Mutating a minibinder against a Caenorhabditis tropicalis FBA_2 domain-containing protein

Target, the FBA_2 domain-containing protein (possibly one domain of it): MVVDDLVVSKVYPHPIDNKFYESIQVRNSLTFDFISFMDPESPVFSINHICFHGSKWVTKDHLLKFRGRSIAIQGADSIRTDEVIEFIDNWLNGSNTKLEFMCIISHKKPSIVFNKKEIVERFNVFPWDPKKRGARFNCIQTMGMSSLIDPLDCTQGMDIERKSDGMLATIMMEDFHFRFYIDPITTT

Starting minibinder: MIKITLVTKEKDPDFDKLRRLIKRSDLEIRGRKTPNDEYILIFYDEKKNIAYIFFVLESQIKIEE

Here is the predicted structure of the unmutated complex.
């Protein structure tokens, strides 16, 4: 079975056989409402747009091995400041030109999950420069996240530049939200 | 033609998405059992090329072919 978009849900709390959807080729987007553990090497992490809800099993390895364009994760309580620092380091030191968007939303209130000061101290970030990028991030499509992405005001974000190719990313960070936007840069 | 009936009468919010999909006459419906007393229900929107997959317990539904 070949589909553009796949939405996977369950109405009970016990594990699902992760191999079921290996017979389904997904060309565009995958949304999971509630699912059991998946290996970071799964073909799921090669799908262009993925969105996970209630995904407490997600680790930094899932972020580092994501091979698609956009990923959004709600309820990933094991991802904190240290994990996103490692993701940012990996992006800065790598050659990933496919990634456009990452969003991680924690449900662990009232504790602060993401510490903006640690990012500012660790990385060379700078405020929005209108000569380098536009004010808004325009993601073409993300299942489950479209209302949060299109159009997104990025004027208050922290910018970071990958020196290997000049690619800009914008970090929008709050106590329970980490968002990482990569503007497509056309180069000749 | 596959007909799916929820066994429980409870107003469980987790079933609301499934109830809405069951009512859509524009979806192609497929179902199969697993060895673990589960049904995998596939609702296919051919026009949009979207699939909705629901994992349910065998005890929660009745399938009539």
């Amino acid at each position: 079975m070949v589909v553009d978009d796949l939405v996977v849900s369950k109405v009970y709390p016990h594990p699902i056989d992760n191999k079921f959807y290996e017979s389904i080729q997904v060309r565009n987007s995958l949304t999971f409402d509630f699912i059991s553990f998946m290996d970071p090497e799964s073909p799921v992490f090669s799908i262009n747009h993925i969105c996970f809800h209630g995904s407490k099993w997600v680790t930094k390895d899932h972020l580092l091995k994501f091979r698609g364009r956009s990923i959004a994760i709600q309820g990933a309580d094991s991802i904190r400041t240290d994990e996103v620092i490692e993701f940012i380091d990996n992006w800065l030191n790598g050659s990933n030109t496919k990634l456009e968007f990452m969003c991680i939303i924690s449900h662990k209130k009232p504790s602060i999950v993401f510490n903006k000061k640690e990012i500012v101290e660790r990385f060379n970030v700078f405020p929005w420069d209108p000569k380098k990028r536009g004010a808004r991030f325009n993601c073409i499509q993300t299942m489950g996240m479209s209302s949060l992405i299109d159009p997104l005001d990025c004027t208050q974000g922290m910018d970071i530049e990958r020196k290997s190719d000049g690619m800009l990313a914008t970090i929008m960070m709050e106590d329970f939200h980490f968002r990482f936007y990569i503007d497509p840069i056309t180069t000749t | 033609m596959i007909k799916i009936t929820l066994v429980t009468k409870e107003k469980d919010p987790d079933f609301d998405k499934l109830r809405r999909l069951i009512k859509r006459s524009d979806l192609e419906i497929r179902g199969r059992k697993t060895p673990n007393d589960e049904y995998i229900l596939i609702f296919y929107d051919e026009k949009k090329n979207i699939a909705y997959i629901f994992f349910v317990l065998e005890s929660q539904i009745k399938i009539e072919e």

Nothing here is measured in a lab: the structures and the effects of mutations are all computed predictions.

Round 1. Mutant: Lys17Arg with Ile53Phe; predicted classification: affinity-neutral. Arginine keeps the positive charge and the salt bridge from the binder's helix to target Asp33. Position 53 lies in the binder's fourth strand, which pairs with a target strand through backbone hydrogen bonds. Phenylalanine preserves that pairing and the packing against target Leu6 and Phe20, and also reaches Met1, Val8 and Ile24. The ring evidently fits, but the starting design remains the parent.

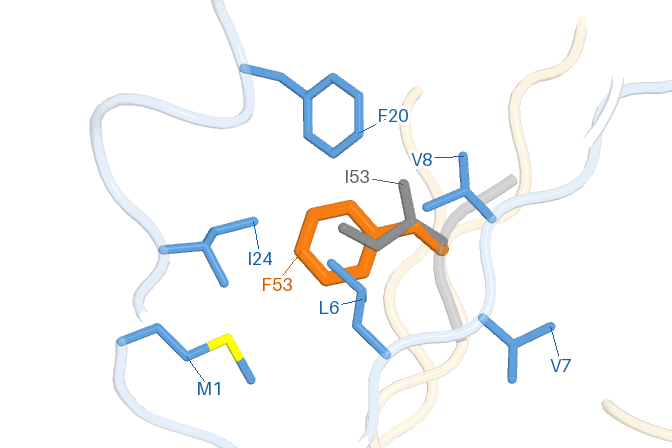
Ile53Phe near target Leu6, Val8, Phe20 and Ile24, with the old side chain gray, the new one orange and target residues blue. Each close-up shows one of several predicted models, with close polar atoms joined by dashes; the text follows the consensus of the predictions, so the two can differ.

Round 2. According to the prediction, Arg32His, Ile50Gly and Phe54Leu together make the binder no better or worse at holding the target. Arg32, in the second strand, only grazes target Phe20, and histidine finds no steady partner. In the fourth strand, Gly50 gives up most of the contact with target Asp5, while Leu54 leaves Val11 and just brushes Ser9. Binder Asn49 also loses a hydrogen bond to target Asp4. These contacts seem dispensable here, and the parent stays.

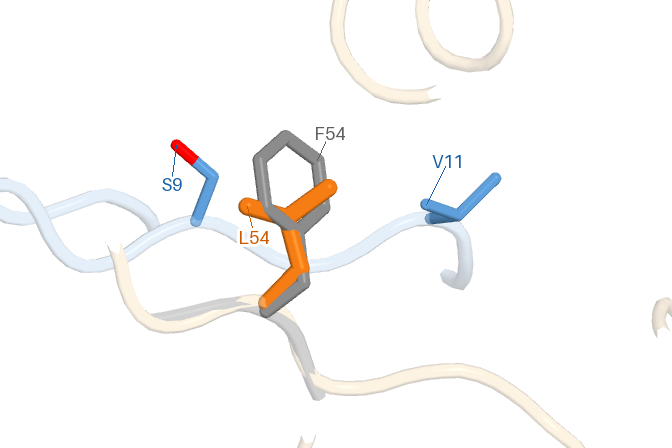
Phe54Leu beside target Ser9 and Val11.

Round 3. Phe15Tyr with Glu38Asp likely leaves complex formation unaffected. Tyrosine in the binder's helix rests on target Val11 just as phenylalanine does. In the third strand, Glu38 hydrogen-bonds to target Tyr12 and His14; the shorter aspartate keeps only the bond to His14 and packs against that residue. Binder Phe55 slips off target Phe20. Both substitutions preserve the basic chemistry, which may be why so little changes. Neither is kept.

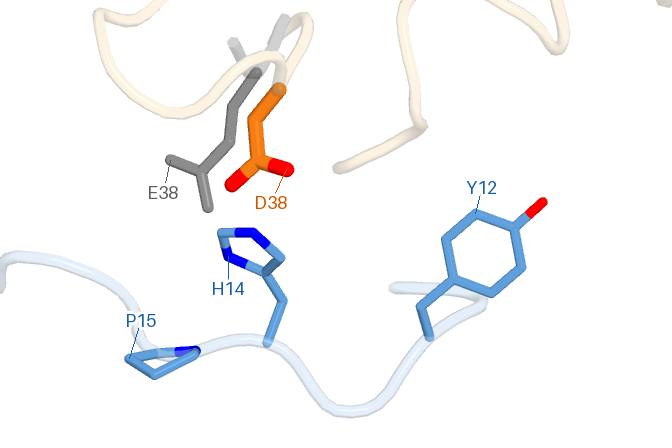
Glu38Asp near target Tyr12, His14 and Pro15.

Round 4. Consider Tyr52Ile, Phe54Thr and Leu57Met, all in the fourth strand. Relative to the parent, predicted affinity is lowered. Ile52 still touches target Val7, and Met57 still touches Tyr12. The clearest difference is at 54, where threonine trades packing on target Ser9 and Val11 for a hydrogen bond to Ser9. Since leucine is tolerated there with little contact, polarity may matter more than lost packing, though either companion mutation could be responsible. The parent stays.

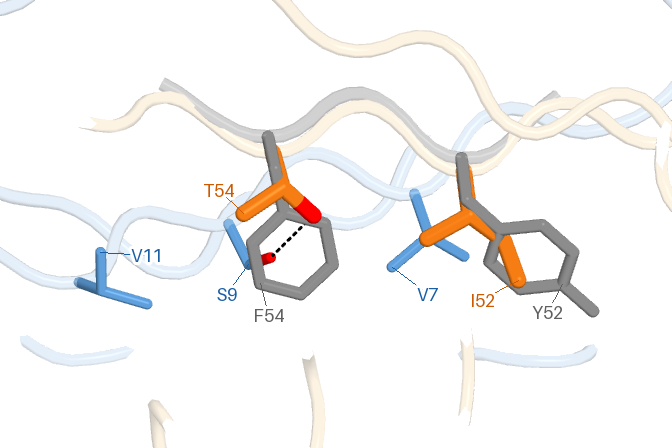
Phe54Thr and Tyr52Ile with target Val7, Ser9 and Val11.

Round 5. Mutant: Phe15Glu, Glu38Ser and Gln60Trp; predicted classification: affinity-neutral. Glu15 abandons target Val11, Ser38 loses the hydrogen bonds to Tyr12 and His14, and binder Phe55 comes off target Tyr12. Meanwhile Trp60, in the loop after the fourth strand, settles against target Val11, which glutamine only skims. Either this hydrophobic contact offsets the losses or they matter little. Nothing is carried forward.

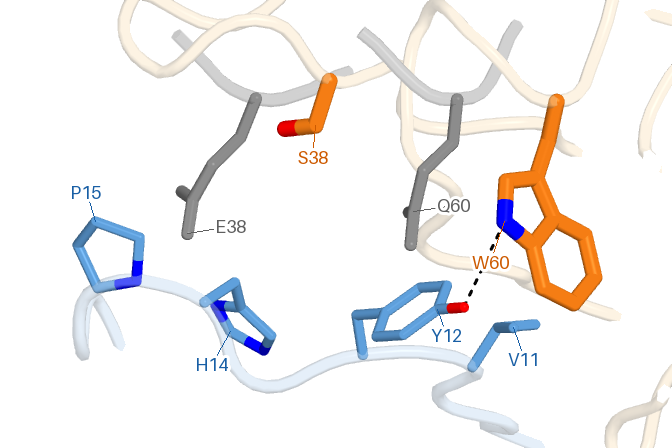
Glu38Ser and Gln60Trp near target Val11, Tyr12 and His14.

Round 6. Ile50Lys, Ala51Arg and Gln60Phe are predicted to make the binder worse at holding the target. Lys50 lies against target Asp5, as isoleucine does, without forming a salt bridge, and Phe60 hardly engages Val11 or Tyr12. Arg51 keeps the backbone bonds to target Asp5 and Val7 but pushes a long, charged side chain against hydrophobic Met1 and Val3. That may disturb the fit, as binder Asn49 loses target Val3 and binder Phe55 loses Tyr12. The parent is unchanged.

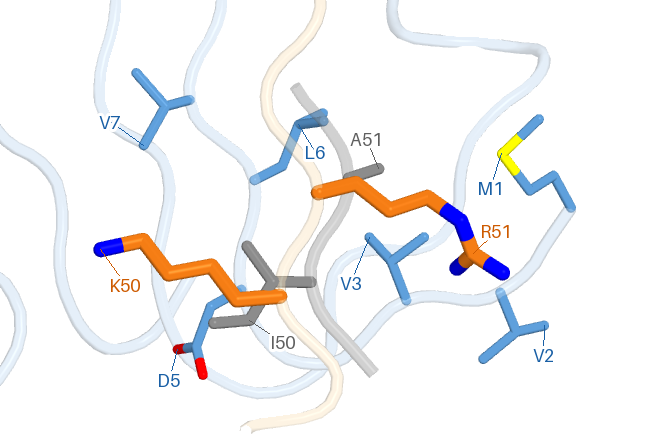
Ala51Arg and Ile50Lys near target Met1, Val3, Asp5 and Val7.

Round 7. Ala51Glu with Ile53Leu likely disfavors complex formation, and strongly. The variant has no reliably predicted binding arrangement, so only the parent offers clues. There, both positions hydrogen-bond to the target strand, and their side chains point to the same side of the sheet. Glutamate would bring a charge to that largely hydrophobic face, and leucine suits a strand less well than branched isoleucine. Either could contribute, and both are dropped.

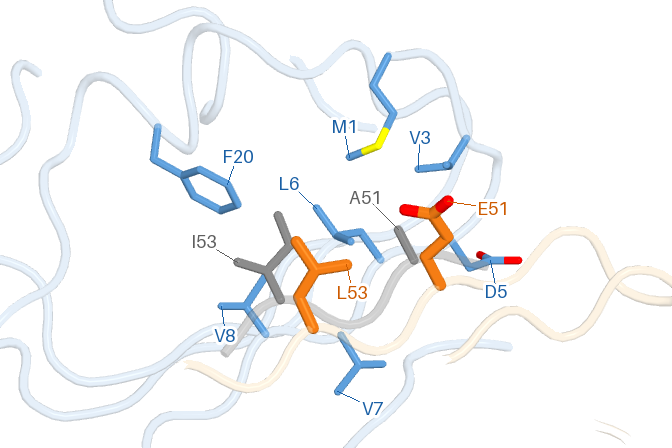
Ile53Leu and Ala51Glu near target Met1, Val3, Leu6 and Phe20.

Round 8. Consider Ala51Pro with Leu57Met. Predicted affinity falls far below the parent's, and again the complex cannot be modelled with confidence. Proline has no backbone NH and distorts strands, so it cannot reproduce alanine's pairing with target Asp5 and Val7. It is the likelier culprit, because Met57 can still reach target Tyr12 in round 4, although neither mutation is tested alone. The parent stays.

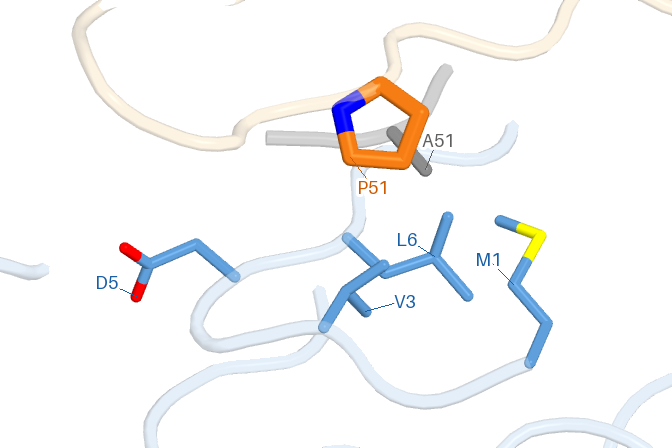
Ala51Pro beside target Met1, Val3, Asp5 and Leu6.

Round 9. Mutant: Phe15Tyr, Ile50Trp and Ala51Arg; predicted classification: strongly affinity-reducing. No dependable pose emerges. Tyr15 is tolerated in round 3, which points toward the other mutations. They put bulky neighbors where the parent's Ile50 rests on target Asp5 and its small Ala51 pairs with the target backbone. Crowding at this end of the strand is a plausible cause. The variant is discarded.

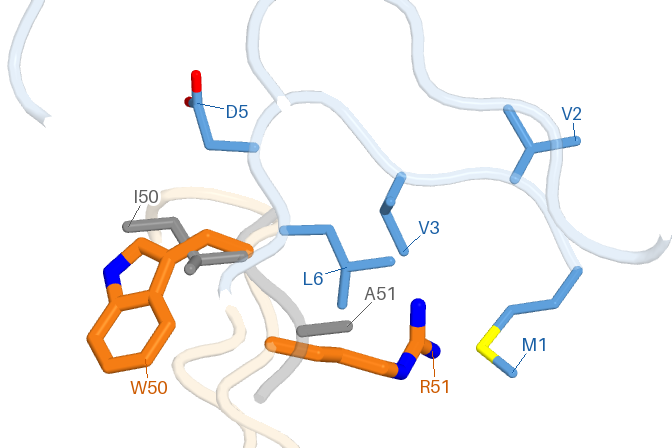
Ala51Arg and Ile50Trp near target Met1, Val3 and Asp5.

Round 10. According to the prediction, Ile53Met, Phe54Lys and Phe55Ala make the binder much worse at holding the target, and its placement becomes uncertain. In the parent, Phe55 nestles among target Val8, Tyr12, Ile16 and Phe20, a hydrophobic pocket that alanine cannot fill. The variant also puts a charge beside target Val11 and a more flexible side chain against Leu6. With the middle of the strand so altered, blame cannot be divided. The parent stands.

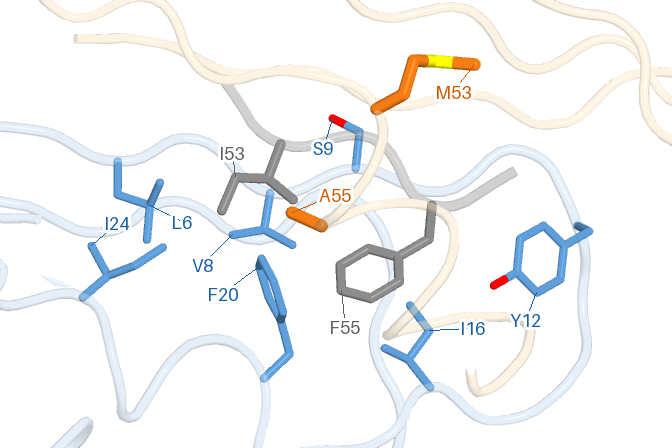
Phe55Ala and Ile53Met, laid onto the parent's pose, near target Leu6, Val8, Tyr12, Ile16 and Phe20.

Round 11. The combination of Lys11Arg, Phe15Leu and Phe55Tyr likely favors complex formation. Binder position 11, in a loop, makes no lasting contact before or after, and Leu15 takes over the packing on target Val11. Tyr55 keeps target Val8, Tyr12 and Ile16, exchanges Phe20 for Lys10 and Tyr21, and hydrogen-bonds to the backbone of Asp17. Binder Ile53 also gains target Tyr21, and binder Phe54 gains Lys10. A ring with a polar tip plausibly suits a pocket bordered by loop backbone, though its effect is not isolated. All three mutations enter the new parent.

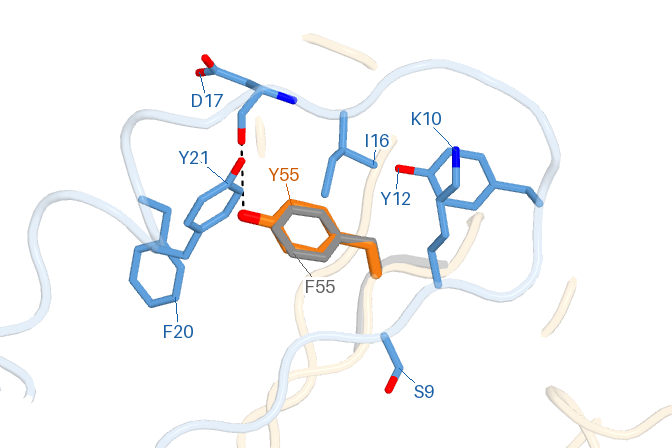
Phe55Tyr among target Lys10, Tyr12, Ile16, Asp17 and Tyr21.

Round 12. Consider Tyr44Leu, Tyr55Phe and Leu57Thr. Relative to the new parent, predicted affinity is lowered. Restoring Phe55 regains target Phe20 but loses Lys10 and the bond to the Asp17 backbone. Leu44, in the third strand, nearly loses target Met1, while Thr57 still meets Tyr12. The salt bridge to target Asp33 disappears too, as does the packing of binder Arg32 and Ile42 on target Phe20. This fits a useful role for the Tyr55 hydroxyl without proving it. The parent is kept.

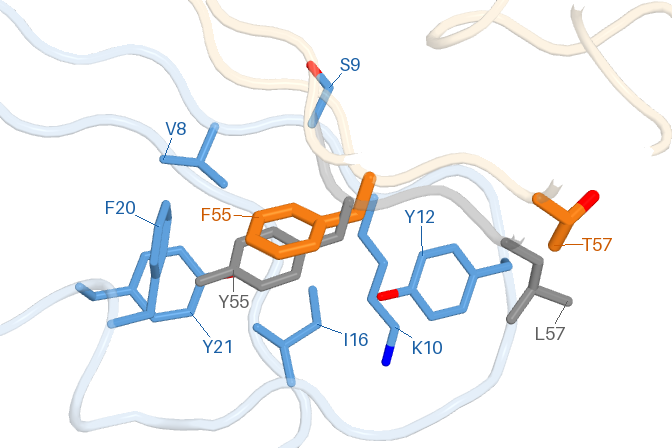
Tyr55Phe and Leu57Thr near target Lys10, Tyr12, Ile16 and Phe20.

Round 13. Mutant: Leu18Ile, Asn49Tyr and Tyr52Gly; predicted classification: strongly affinity-reducing. The model yields no trustworthy complex. In the parent, Asn49 begins the strand pairing at target Asp4 and Asp5 and makes a further hydrogen bond to Asp4, an arrangement tyrosine may be too large for. Gly52 removes the ring lying on target Val7 and Met143 and probably loosens the strand. Leu18, in the helix, only brushes target Val11. None of these mutations is retained.

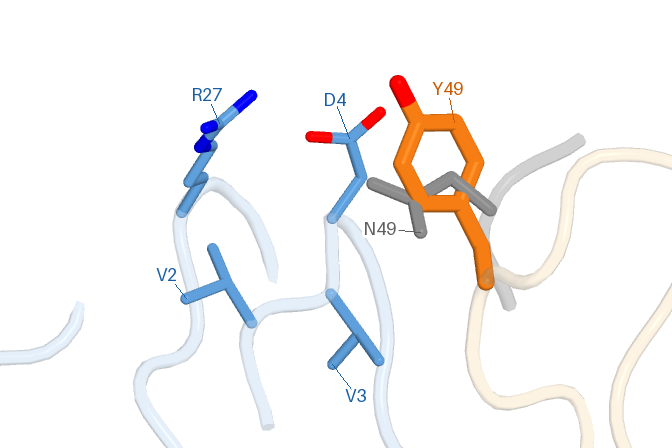
Asn49Tyr, laid onto the parent's pose, near target Val2, Val3, Asp4 and Arg27.

Round 14. Ile50Tyr, Ile53Val and Leu57Gly are predicted to make the binder far worse at holding the target. Tyr50 keeps isoleucine's partners, target Asp5 and Met143. The shorter Val53 holds its backbone bonds but no longer reaches target Leu6 or Tyr21, and Gly57 all but releases Tyr12. Binder Arg32 also leaves target Phe20, and binder Phe54 leaves Lys10 and Val11. Thinner hydrophobic packing is a reasonable explanation, and the parent stays.

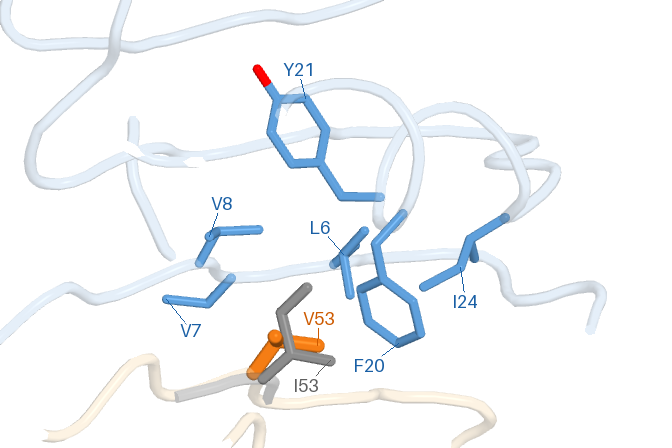
Ile53Val near target Leu6, Val8, Phe20 and Tyr21.

Round 15. Asn36Gly with Phe54Ile likely favors complex formation. The mutated residues' contacts do not explain it: loop position 36 never steadily touches the target, and Ile54 just skims target Ser9 and Val11, where phenylalanine packs on both and on Lys10. Elsewhere, binder Thr34 gains target Asn18 and binder Glu38 gains target Asp17, while binder Ile53 loses target Val8 and Tyr21. Perhaps glycine lets the loop settle closer, or isoleucine steadies the strand while staying nonpolar. Both mutations pass into the new parent.

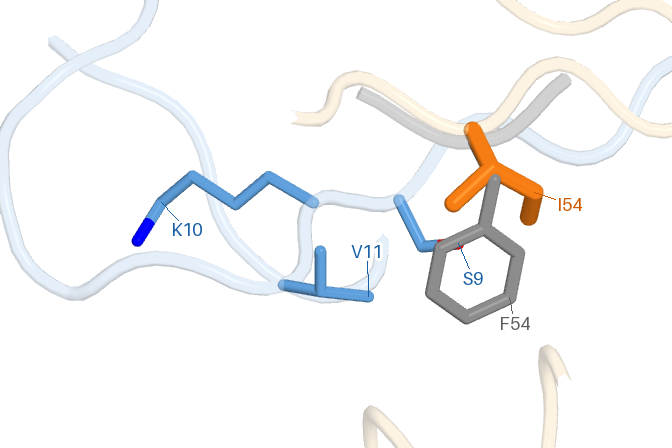
Phe54Ile beside target Ser9, Lys10 and Val11.

Round 16. Consider Leu18Ile, Arg32Asp and Glu38Val. Predicted affinity drops far below the parent's. Ile18 retreats from target Val11, and Asp32 loses arginine's packing on Phe20. Val38 still touches target Tyr12 and removes a like-charge approach to Asp17, but forfeits the hydrogen bonds to Tyr12 and the Asp17 and Asn18 backbone. Binder Thr34, Ile42 and Ile53 lose contacts as well. Positions 32 and 38 tolerate other substitutions in the starting design, so the damage may be cumulative or specific to these replacements. The parent stays.

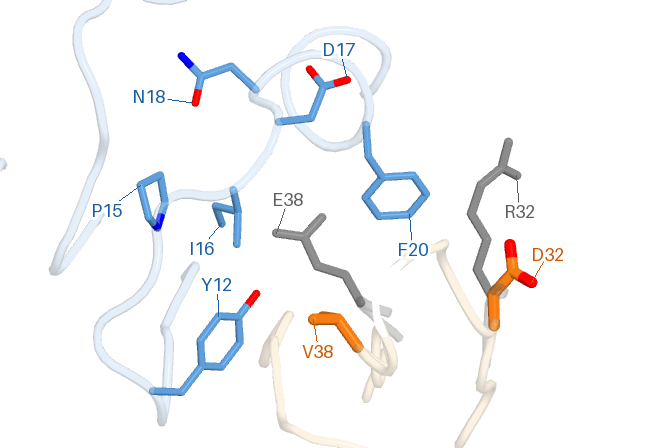
Glu38Val and Arg32Asp near target Tyr12, Asp17, Asn18 and Phe20.

The best design overall comes from round 15 and carries Lys11Arg, Phe15Leu, Asn36Gly, Phe54Ile and Phe55Tyr. It is predicted to bind far better than the start, with a confidently modelled interface.

Final minibinder: MIKITLVTKERDPDLDKLRRLIKRSDLEIRGRKTPGDEYILIFYDEKKNIAYIIYVLESQIKIEE

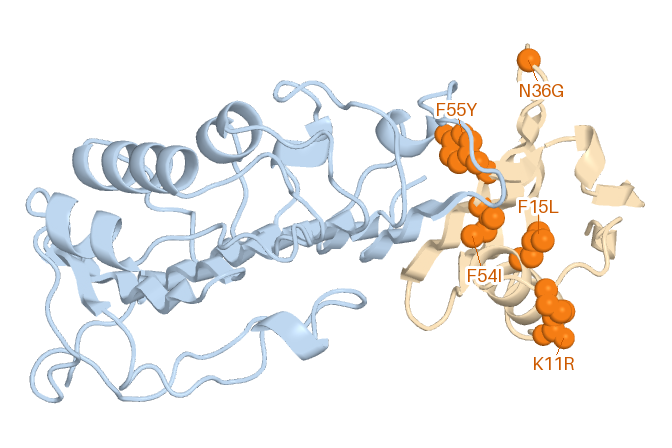
The final complex, with the target pale blue, the binder pale orange and side chains that differ from the start as orange spheres.

For this target, the predictions favor a binder strand, here positions 49 to 57, that pairs with the backbone from target Asp4 to Val11. They favor small alanine at 51, a substantial hydrophobic residue such as isoleucine or phenylalanine at 53 against target Leu6 and Phe20, and a nonpolar residue at 54. At 55 they favor tyrosine, which in the final model packs among target Val8, Tyr12, Ile16 and Tyr21 and hydrogen-bonds to the Asn18 and Phe20 backbone.

Around that core, the favored design keeps binder Asn49 at target Asp4, Tyr52 on target Val7 and Met143, and Leu57 on target Tyr12. Its helix leucines cover target Val11, its Lys17 pairs with target Asp33, and its Glu38, near Gly36, hydrogen-bonds to the target's loop. The predictions argue against proline or charge at 51, large aromatics at 50, polar residues at 54, and smaller side chains at 52, 53, 55 or 57, bearing in mind that each is tested only alongside other mutations.